Side-chain replacements in a nanobody against an Alteromonadales transcriptional regulator

The binder covered a helical surface of a transcriptional regulator from Alteromonadales, where nonpolar side chains lay among polar and charged ones. It was a nanobody of 119 residues, numbered here sequentially along the chain rather than by an antibody scheme. All structures and binding effects were computed, and would have to be confirmed by experiment.

Target sequence: MNKVSKSNLKQLAESLENELIKYGATDEAAMALLNSLSTLIKSAKDGSLIDNVENVPGRMSFTEKGLSKYRDLEEAYALFKLEVTLGDFSDIN

Starting nanobody: QVQLVESGGGLVQAGGSLRLSCAASGITFPPDYMGWYRQAPGKERELVAGIMKDSGKTYYADSVKGRFTISRDNAKNTVYLQMNSLKPEDTAVYYCAAITLRGGIYLYWGQGTQVTVSS

Structure prediction before any mutation:
Amino acid sequence: MNKVSKSNLKQLAESLENELIKYGATDEAAMALLNSLSTLIKSAKDGSLIDNVENVPGRMSFTEKGLSKYRDLEEAYALFKLEVTLGDFSDIN
Amino acid sequence: QVQLVESGGGLVQAGGSLRLSCAASGITFPPDYMGWYRQAPGKERELVAGIMKDSGKTYYADSVKGRFTISRDNAKNTVYLQMNSLKPEDTAVYYCAAITLRGGIYLYWGQGTQVTVSS
């Protein structure tokens, strides 16, 4: 069972934010996704996210808005989403 | 209001170098991200290089890795692009962009500076 650490969660959130910012300058769908994730990303970065998240916005952004063409963004999103939805938060205090 | 002013473009022979500068003015806090983008005639605007304020992490397009270097002077809110070993395919209008995250997410663009690399 993989325990969530605040430092790893912050690193995953920062990686996702950085990719969204990089593509957001030229892609409105990436900018929109950054907006929809901004609160969750902030809580993952500042340590206030202490329990699993049921839903993470963004699936349609990749399947319908074309973000799947950015492999590095999609990977960062997938890793972050897996950590926050399926990670073991039981000891994160 | 925030303004981004690019400078340093021009005409240069293949193999030469140029240094672009982009100064952000009208800003009360440094942008969270600054980057250089370019657009050649008939093509879409593409990322060339980017730099994050806090981590200092940099990104480069594959076509410029090893030849271009992005750097940032946070005290002056200025980003630089050192372009070495220039090739004719680097010919484009180069644009500076900045993204701020305070109080919302805002994107700013400069007017662009022409870089022309002759063979």
């Amino acid at each position: 069972m993989n325990k969530v650490s605040k430092s790893n969660l912050k690193q995953l959130a920062e990686s996702l934010e950085n990719e969204l910012i990089k593509y957001g300058a030229t892609d409105e769908a990436a900018m929109a996704l950054l907006n929809s994730l901004s609160t969750l990303i902030k809580s993952a970065k500042d340590g206030s996210l202490i329990d699993n998240v049921e839903n993470v916005p963004g699936r349609m952004s990749f399947t319908e808005k074309g973000l799947s063409k950015y492999r590095d963004l999609e990977e960062a999103y997938a890793l972050f989403k897996l950590e926050v939805t399926l990670g073991d938060f039981s000891d994160i205090n | 209001q925030v303004q981004l002013v690019e400078s340093g473009g021009g005409l240069v022979q293949a193999g030469g170098s140029l240094r672009l500068s982009c100064a952000a003015s009208g800003i009360t806090f440094p942008p969270d991200y600054m980057g250089w983008y370019r657009q050649a005639p008939g093509k879409e605007r593409e990322l060339v290089a980017g730099i994050m304020k806090d981590s200092g992490k940099t990104y480069y397009a594959d076509s410029v890795k090893g030849r271009f270097t992005i750097s940032r002077d946070n005290a002056k809110n200025t980003v630089y692009l050192q372009m070495n070993s220039l090739k004719p395919e680097d010919t484009a209008v180069y644009y500076c962009a900045a993204i701020t995250l305070r109080g919302g997410i805002y994107l700013y663009w400069g007017q662009g500076t022409q870089v022309t690399v002759s063979s």

At the outset, the binder's Tyr33 in the CDR1 loop, Met52 in CDR2, and Ile99 and Leu101 in CDR3 surrounded target Ile21. Binder Tyr59 and Leu47 lay against target Lys22, while framework Tyr37 and Trp109 covered target Ala25 and Thr26. Binder Ile105 reached target Met31, Leu34 and Asn35. Each step altered the binder and was compared with the working design, the best one up to that point.

Step 1 replaced Tyr33 with Arg, Leu101 with Ser and Ile105 with Val, for a large predicted loss of binding. The variant could not be placed reliably on the target. Positions 33 and 101 had both rested on target Ile21, so charged and polar groups there probably removed useful hydrophobic cover. The starting design was retained.

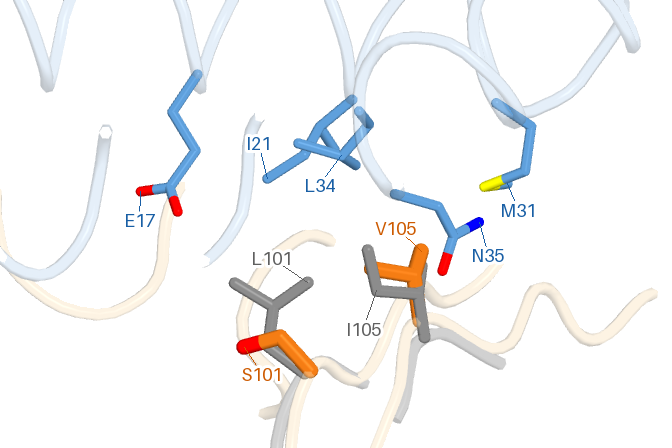
Ile105 to Val and Leu101 to Ser, overlaid on the earlier pose near target Ile21, Met31, Leu34 and Asn35, with old side chains gray, new ones orange and target residues blue. In every panel, a dashed line is a polar contact in that particular model; a bond that most other predictions lack is treated as absent in the text.

Step 2 changed Met52 to Gln and Tyr59 to Phe, and computed binding went down. Met52 had packed against target Asn18 and Ile21, and Tyr59 had hydrogen-bonded to Asn18. Gln is more polar than Met, and Phe lacks the hydroxyl of Tyr, but the pose was too uncertain to show which mattered. Neither was kept.

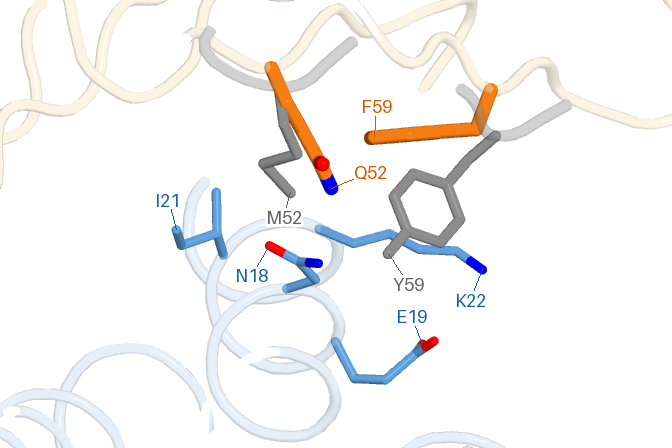
Tyr59 to Phe and Met52 to Gln, with target Asn18, Ile21 and Lys22.

In step 3, Met52 to Leu with Ile99 to Trp was predicted to impair binding severely, and the pair was dropped. No dependable pose emerged. Ile99 had fitted against target Ile21 and Ala25, where the much larger indole ring may have lacked room.

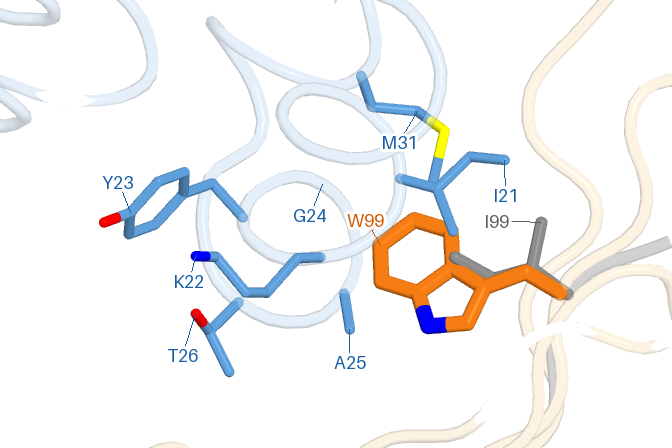
Ile99 to Trp, overlaid on the earlier pose near target Ile21, Gly24 and Ala25.

Step 4 combined Met52 to Glu with Tyr59 to Thr. Computed binding fell sharply, again without a trustworthy pose, and both were discarded. A carboxylate was probably a poor substitute for Met beside target Ile21, and the short Thr may not have reached Asn18 and Lys22 as Tyr had.

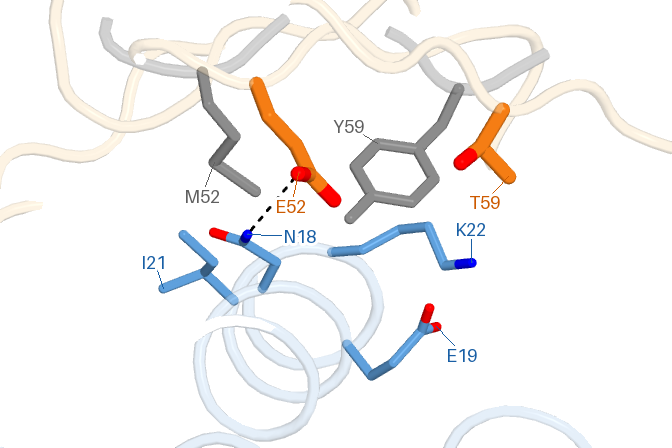
Tyr59 to Thr and Met52 to Glu, with target Asn18, Ile21 and Lys22.

Step 5 changed Tyr33 to Trp, Met52 to Tyr and Thr58 to Ala, giving a predicted gain. Trp33 kept the contact with target Ile21 and extended it to Lys22. Tyr52 packed against Asn18 and Ile21, as Met had, and added a hydrogen bond to the Asn18 backbone. Position 58 had no persistent target contact in either form. The two aromatic residues were the likelier source of the gain, though neither was isolated. All three entered the working design.

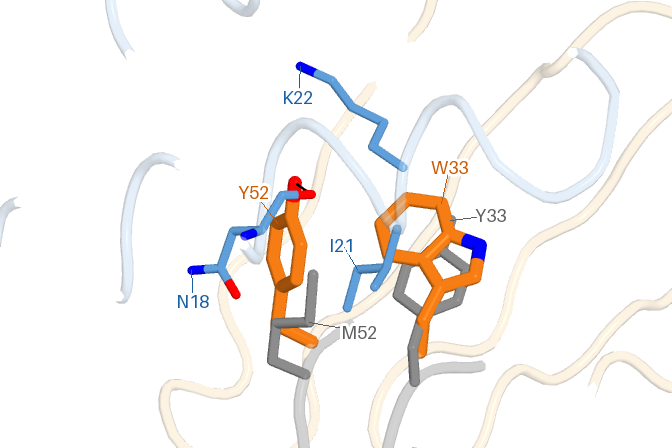
Met52 to Tyr and Tyr33 to Trp, with target Asn18, Ile21 and Lys22.

Step 6 introduced Asp32 to Asn, Tyr52 to Arg and Leu101 to Ile, which together were predicted to diminish binding greatly. The variant had no reliable pose and was set aside. Asp32 had only grazed target Ile21, and Ile preserved the nonpolar character of position 101, so losing the Tyr52 ring and its backbone hydrogen bond was the most plausible cause.

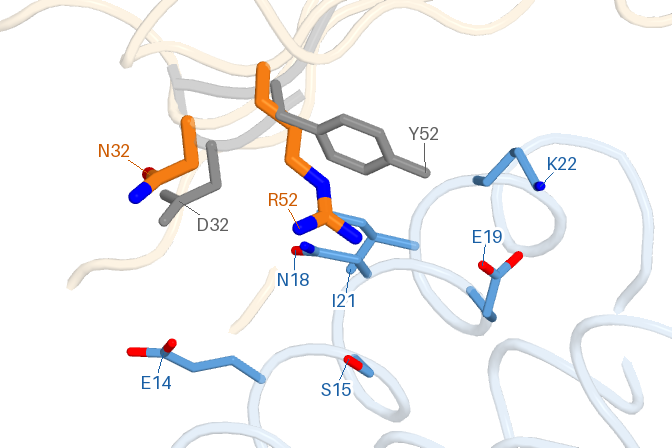
Tyr52 to Arg and Asp32 to Asn, overlaid on the earlier pose near target Asn18, Ile21 and Lys22.

In step 7, Trp33 to Asp, Ile99 to Val and Ile105 to Gln brought a large predicted loss and were not adopted. The binder's position became uncertain. Each replacement reduced nonpolar surface, at 33 and 99 against target Ile21 and at 105 against Leu34, which likely accounted for the result.

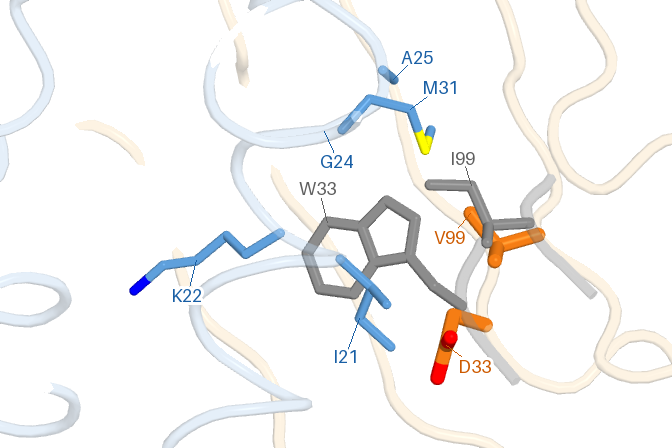
Ile99 to Val and Trp33 to Asp, overlaid on the earlier pose near target Ile21, Lys22 and Ala25.

Step 8 made one replacement, Tyr59 to Glu, and computed binding went up. By then Tyr59 was only packing against target Lys22, without its original hydrogen bond. Glu maintained that packing and formed a salt bridge with the lysine, suggesting that the opposite charge was the benefit. It was carried forward.

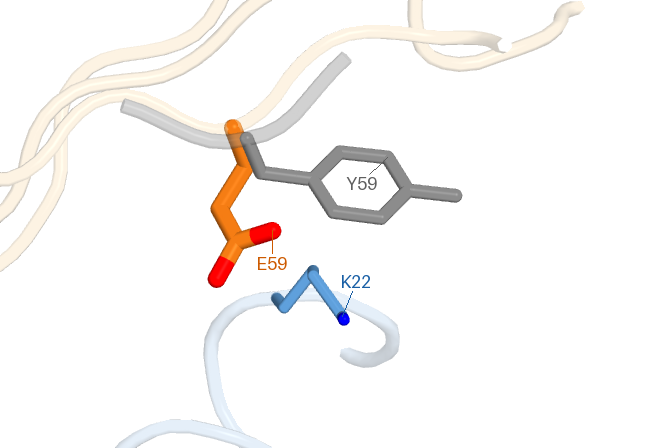
Tyr59 to Glu, with target Lys22.

Step 9 changed Leu101 to Thr and Ile105 to Val, and was predicted to impair binding. Val105 still touched target Leu34 and Asn35, but Thr101 hardly reached Glu17 and Ile21, which Leu had covered. Binder Tyr52 also lost contact with Ile21. The smaller side chains apparently left the interface looser, and the working design stood.

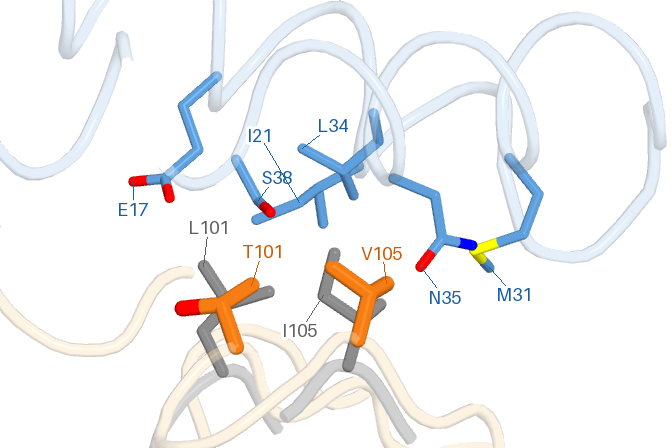
Ile105 to Val and Leu101 to Thr, with target Glu17, Ile21, Leu34 and Asn35.

Step 10 changed Leu101 to Phe and Ile105 to Tyr, and was predicted to boost binding. Phe101 left target Glu17 and Ile21 for Lys42. Where Ile105 had packed on Leu34 and Asn35, Tyr105 lay against Glu17, Leu34 and Ser38, hydrogen-bonded to Glu17 and Lys42, and made a backbone hydrogen bond with Asn35. Binder Ile99 also gained target Gly24.

These additions seemed to outweigh several costs. The Glu59 salt bridge disappeared, binder Leu47 and Tyr52 lost their contacts with target Lys22 and Ile21 respectively, and binder Asp32 came near the like-charged target Glu17. Both replacements were kept.

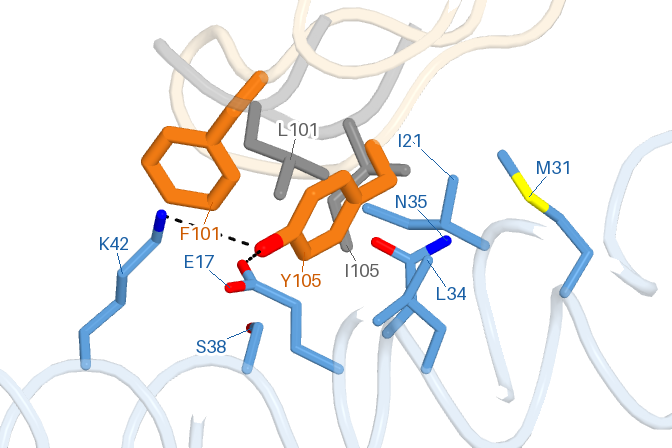
Ile105 to Tyr and Leu101 to Phe, with target Glu17, Leu34, Asn35, Ser38 and Lys42.

In step 11, Tyr52 to Leu and Tyr105 to His sent computed binding steeply down. Leu52 touched target Asn18 but could not supply the hydrogen bond to its backbone. His105 held Leu34 and hydrogen-bonded to Asn35, yet lost Glu17, Ser38 and Lys42, probably because its smaller ring spanned less of the site. Binder Phe101 and Ile99 lost contacts too. Both tyrosines were retained.

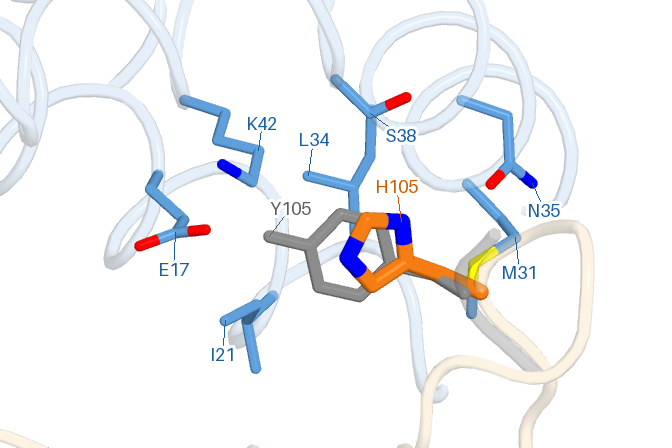
Tyr105 to His, with target Glu17, Leu34, Asn35, Ser38 and Lys42.

Step 12 paired Tyr52 to Arg with Tyr106 to Thr, and the predicted loss was large. Arg52 packed against target Asn18 and hydrogen-bonded to it, but the bond to its backbone was gone. Position 106, in CDR3, gave up only a marginal contact with target Met31. These modest differences did not fully explain so large a drop. Neither replacement was carried forward.

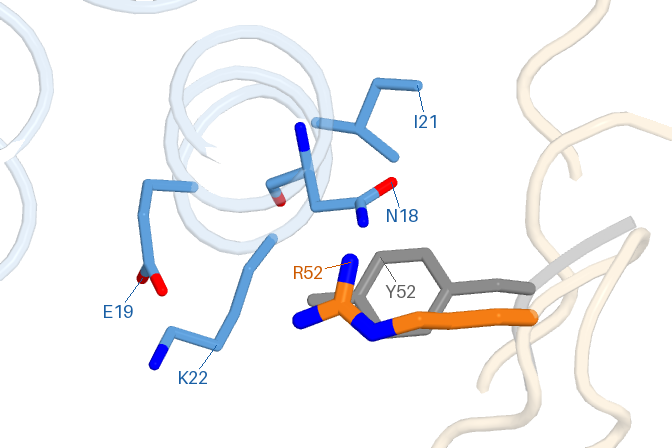
Tyr52 to Arg, with target Asn18, Ile21 and Lys22.

Step 13 changed Gly104 to Arg and Tyr105 to Trp, and was predicted to improve binding. Arg104 packed against target Asn35, which Gly had scarcely reached. Trp105 gave up the hydrogen bonds to Glu17 and Lys42, but kept the backbone bond with Asn35 and covered Glu17, Ile21, Leu34 and Asn35. Binder Leu47 and Ile99 regained target Lys22 and Ala25 respectively, and Asp32 no longer sat close to Glu17. Broader hydrophobic packing may have more than repaid the lost polar bonds. This became the working design.

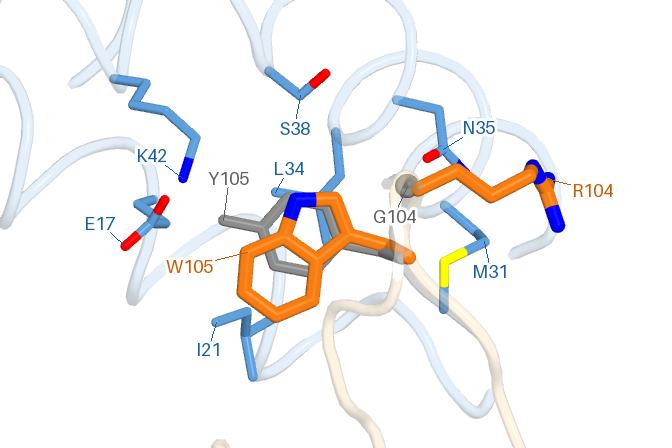
Tyr105 to Trp and Gly104 to Arg, with target Glu17, Ile21, Leu34 and Asn35.

In step 14, Tyr52 to Asp alone was predicted to diminish binding. Tyr52 had bonded to the backbone of target Asn18 and packed against Asn18 and, once more, Ile21. The short, charged Asp made no lasting contact, and binder Leu47 and Glu59 both lost target Lys22. Tyr52 thus appeared to support neighboring contacts as well as its own, and it stayed.

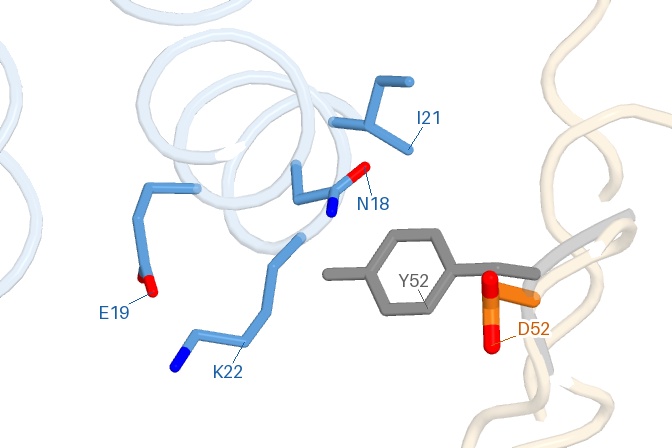
Tyr52 to Asp, with target Asn18, Ile21 and Lys22.

Step 15 changed both Ile99 and Arg104 to Leu, and computed binding declined. Leu104 touched target Asn35 as Arg had. Leu99 kept Ile21 and Met31 but lost Gly24 and Ala25, suggesting that the branching of Ile fitted those small residues better. Binder Trp105 gained a contact with Met31, evidently too little to compensate, and the variant was dropped.

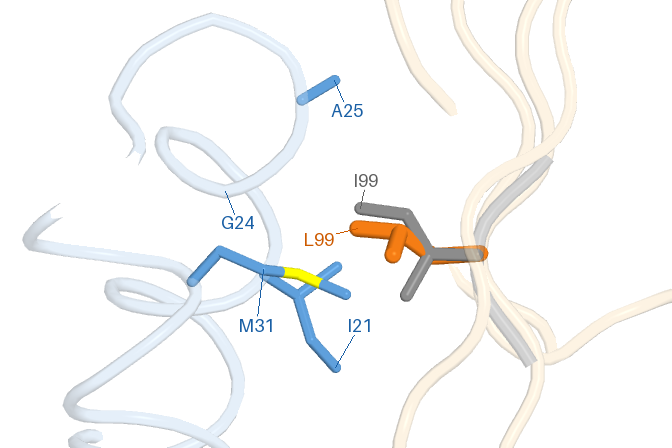
Ile99 to Leu, with target Ile21, Gly24, Ala25 and Met31.

Step 16 returned Trp105 to Ile, producing a large predicted loss. Ile packed against target Met31, Leu34 and Asn35, but lacked the reach to Glu17 and Ile21 and the backbone hydrogen bond. Although binder Phe101 picked up Ile21 and Leu34, Ile99 lost Gly24 and Ala25, and Arg104 lost Asn35. This single replacement showed how much the modelled interface depended on Trp105, which was retained.

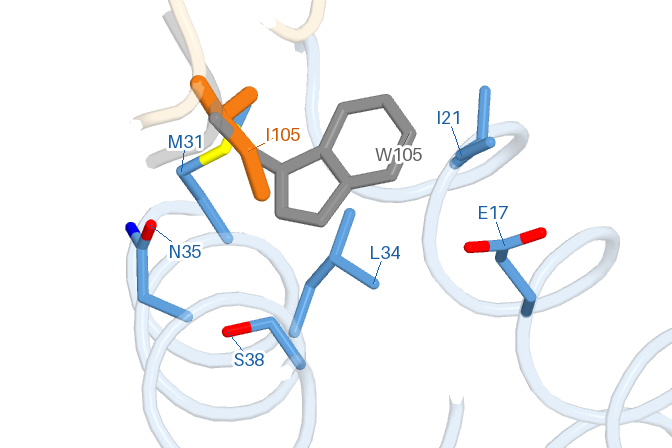
Trp105 to Ile, with target Glu17, Ile21, Met31, Leu34 and Asn35.

Step 17 changed Phe101 to Pro, Arg104 to Gln and Trp105 to Ser. Computed binding dropped heavily, and no reliable pose remained. Phe101 had only brushed target Ser38, so removal of the indole spanning Ile21 and Leu34 was the likeliest cause, although Pro may also have distorted the loop. None was kept.

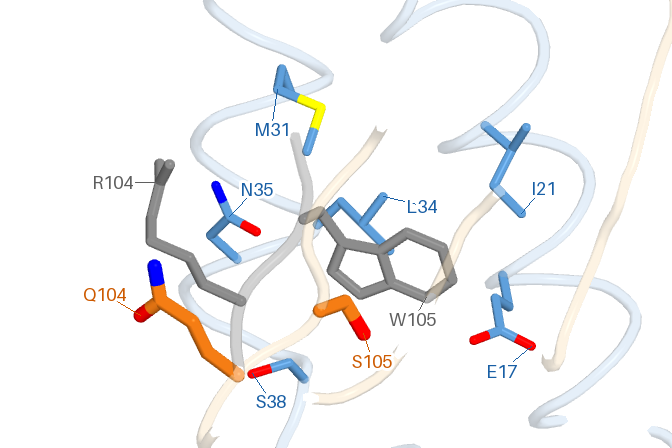
Trp105 to Ser and Arg104 to Gln, with target Glu17, Ile21, Leu34 and Asn35.

The best design overall came from step 13. It carried Trp33, Tyr52, Ala58, Glu59, Phe101, Arg104 and Trp105, had a confidently modelled interface, and showed a large predicted gain over the start.

Final nanobody: QVQLVESGGGLVQAGGSLRLSCAASGITFPPDWMGWYRQAPGKERELVAGIYKDSGKAEYADSVKGRFTISRDNAKNTVYLQMNSLKPEDTAVYYCAAITFRGRWYLYWGQGTQVTVSS

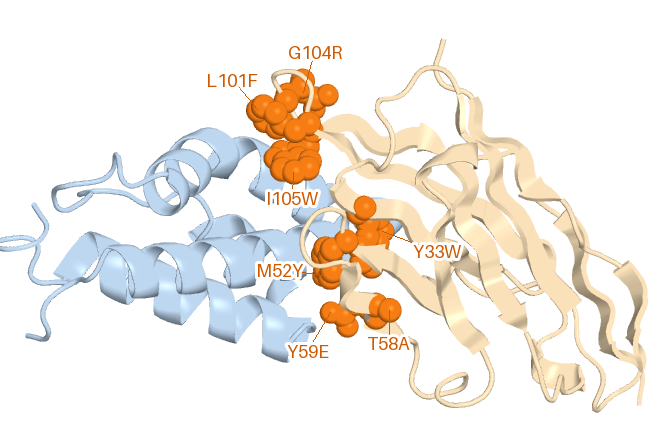
The final complex, with the target pale blue, the binder pale orange and side chains differing from the start as orange spheres.

Overall, the predictions favored enclosing target Ile21 with bulky, largely nonpolar side chains at binder positions 33, 52, 99 and 105. Position 105 did best with a large aromatic residue, particularly Trp bridging target Ile21 and Leu34. Position 52 favored Tyr, which combined packing with a hydrogen bond to the Asn18 backbone. Trp33 against Ile21 and Lys22, and Ile99 against Gly24 and Ala25, were also preferred, though neither was tested alone. Glu suited position 59 beside target Lys22, even though its salt bridge did not persist. Arg104 covered target Asn35, and the unaltered Tyr37, Leu47, Leu107 and Trp109 covered the stretch from Lys22 to Thr26. The predictions disfavored variants with a charge at 33 or 52, a smaller side chain at 105, a small polar one at 101, or Val, Leu or Trp at 99, with the caveat that most of these came alongside other replacements.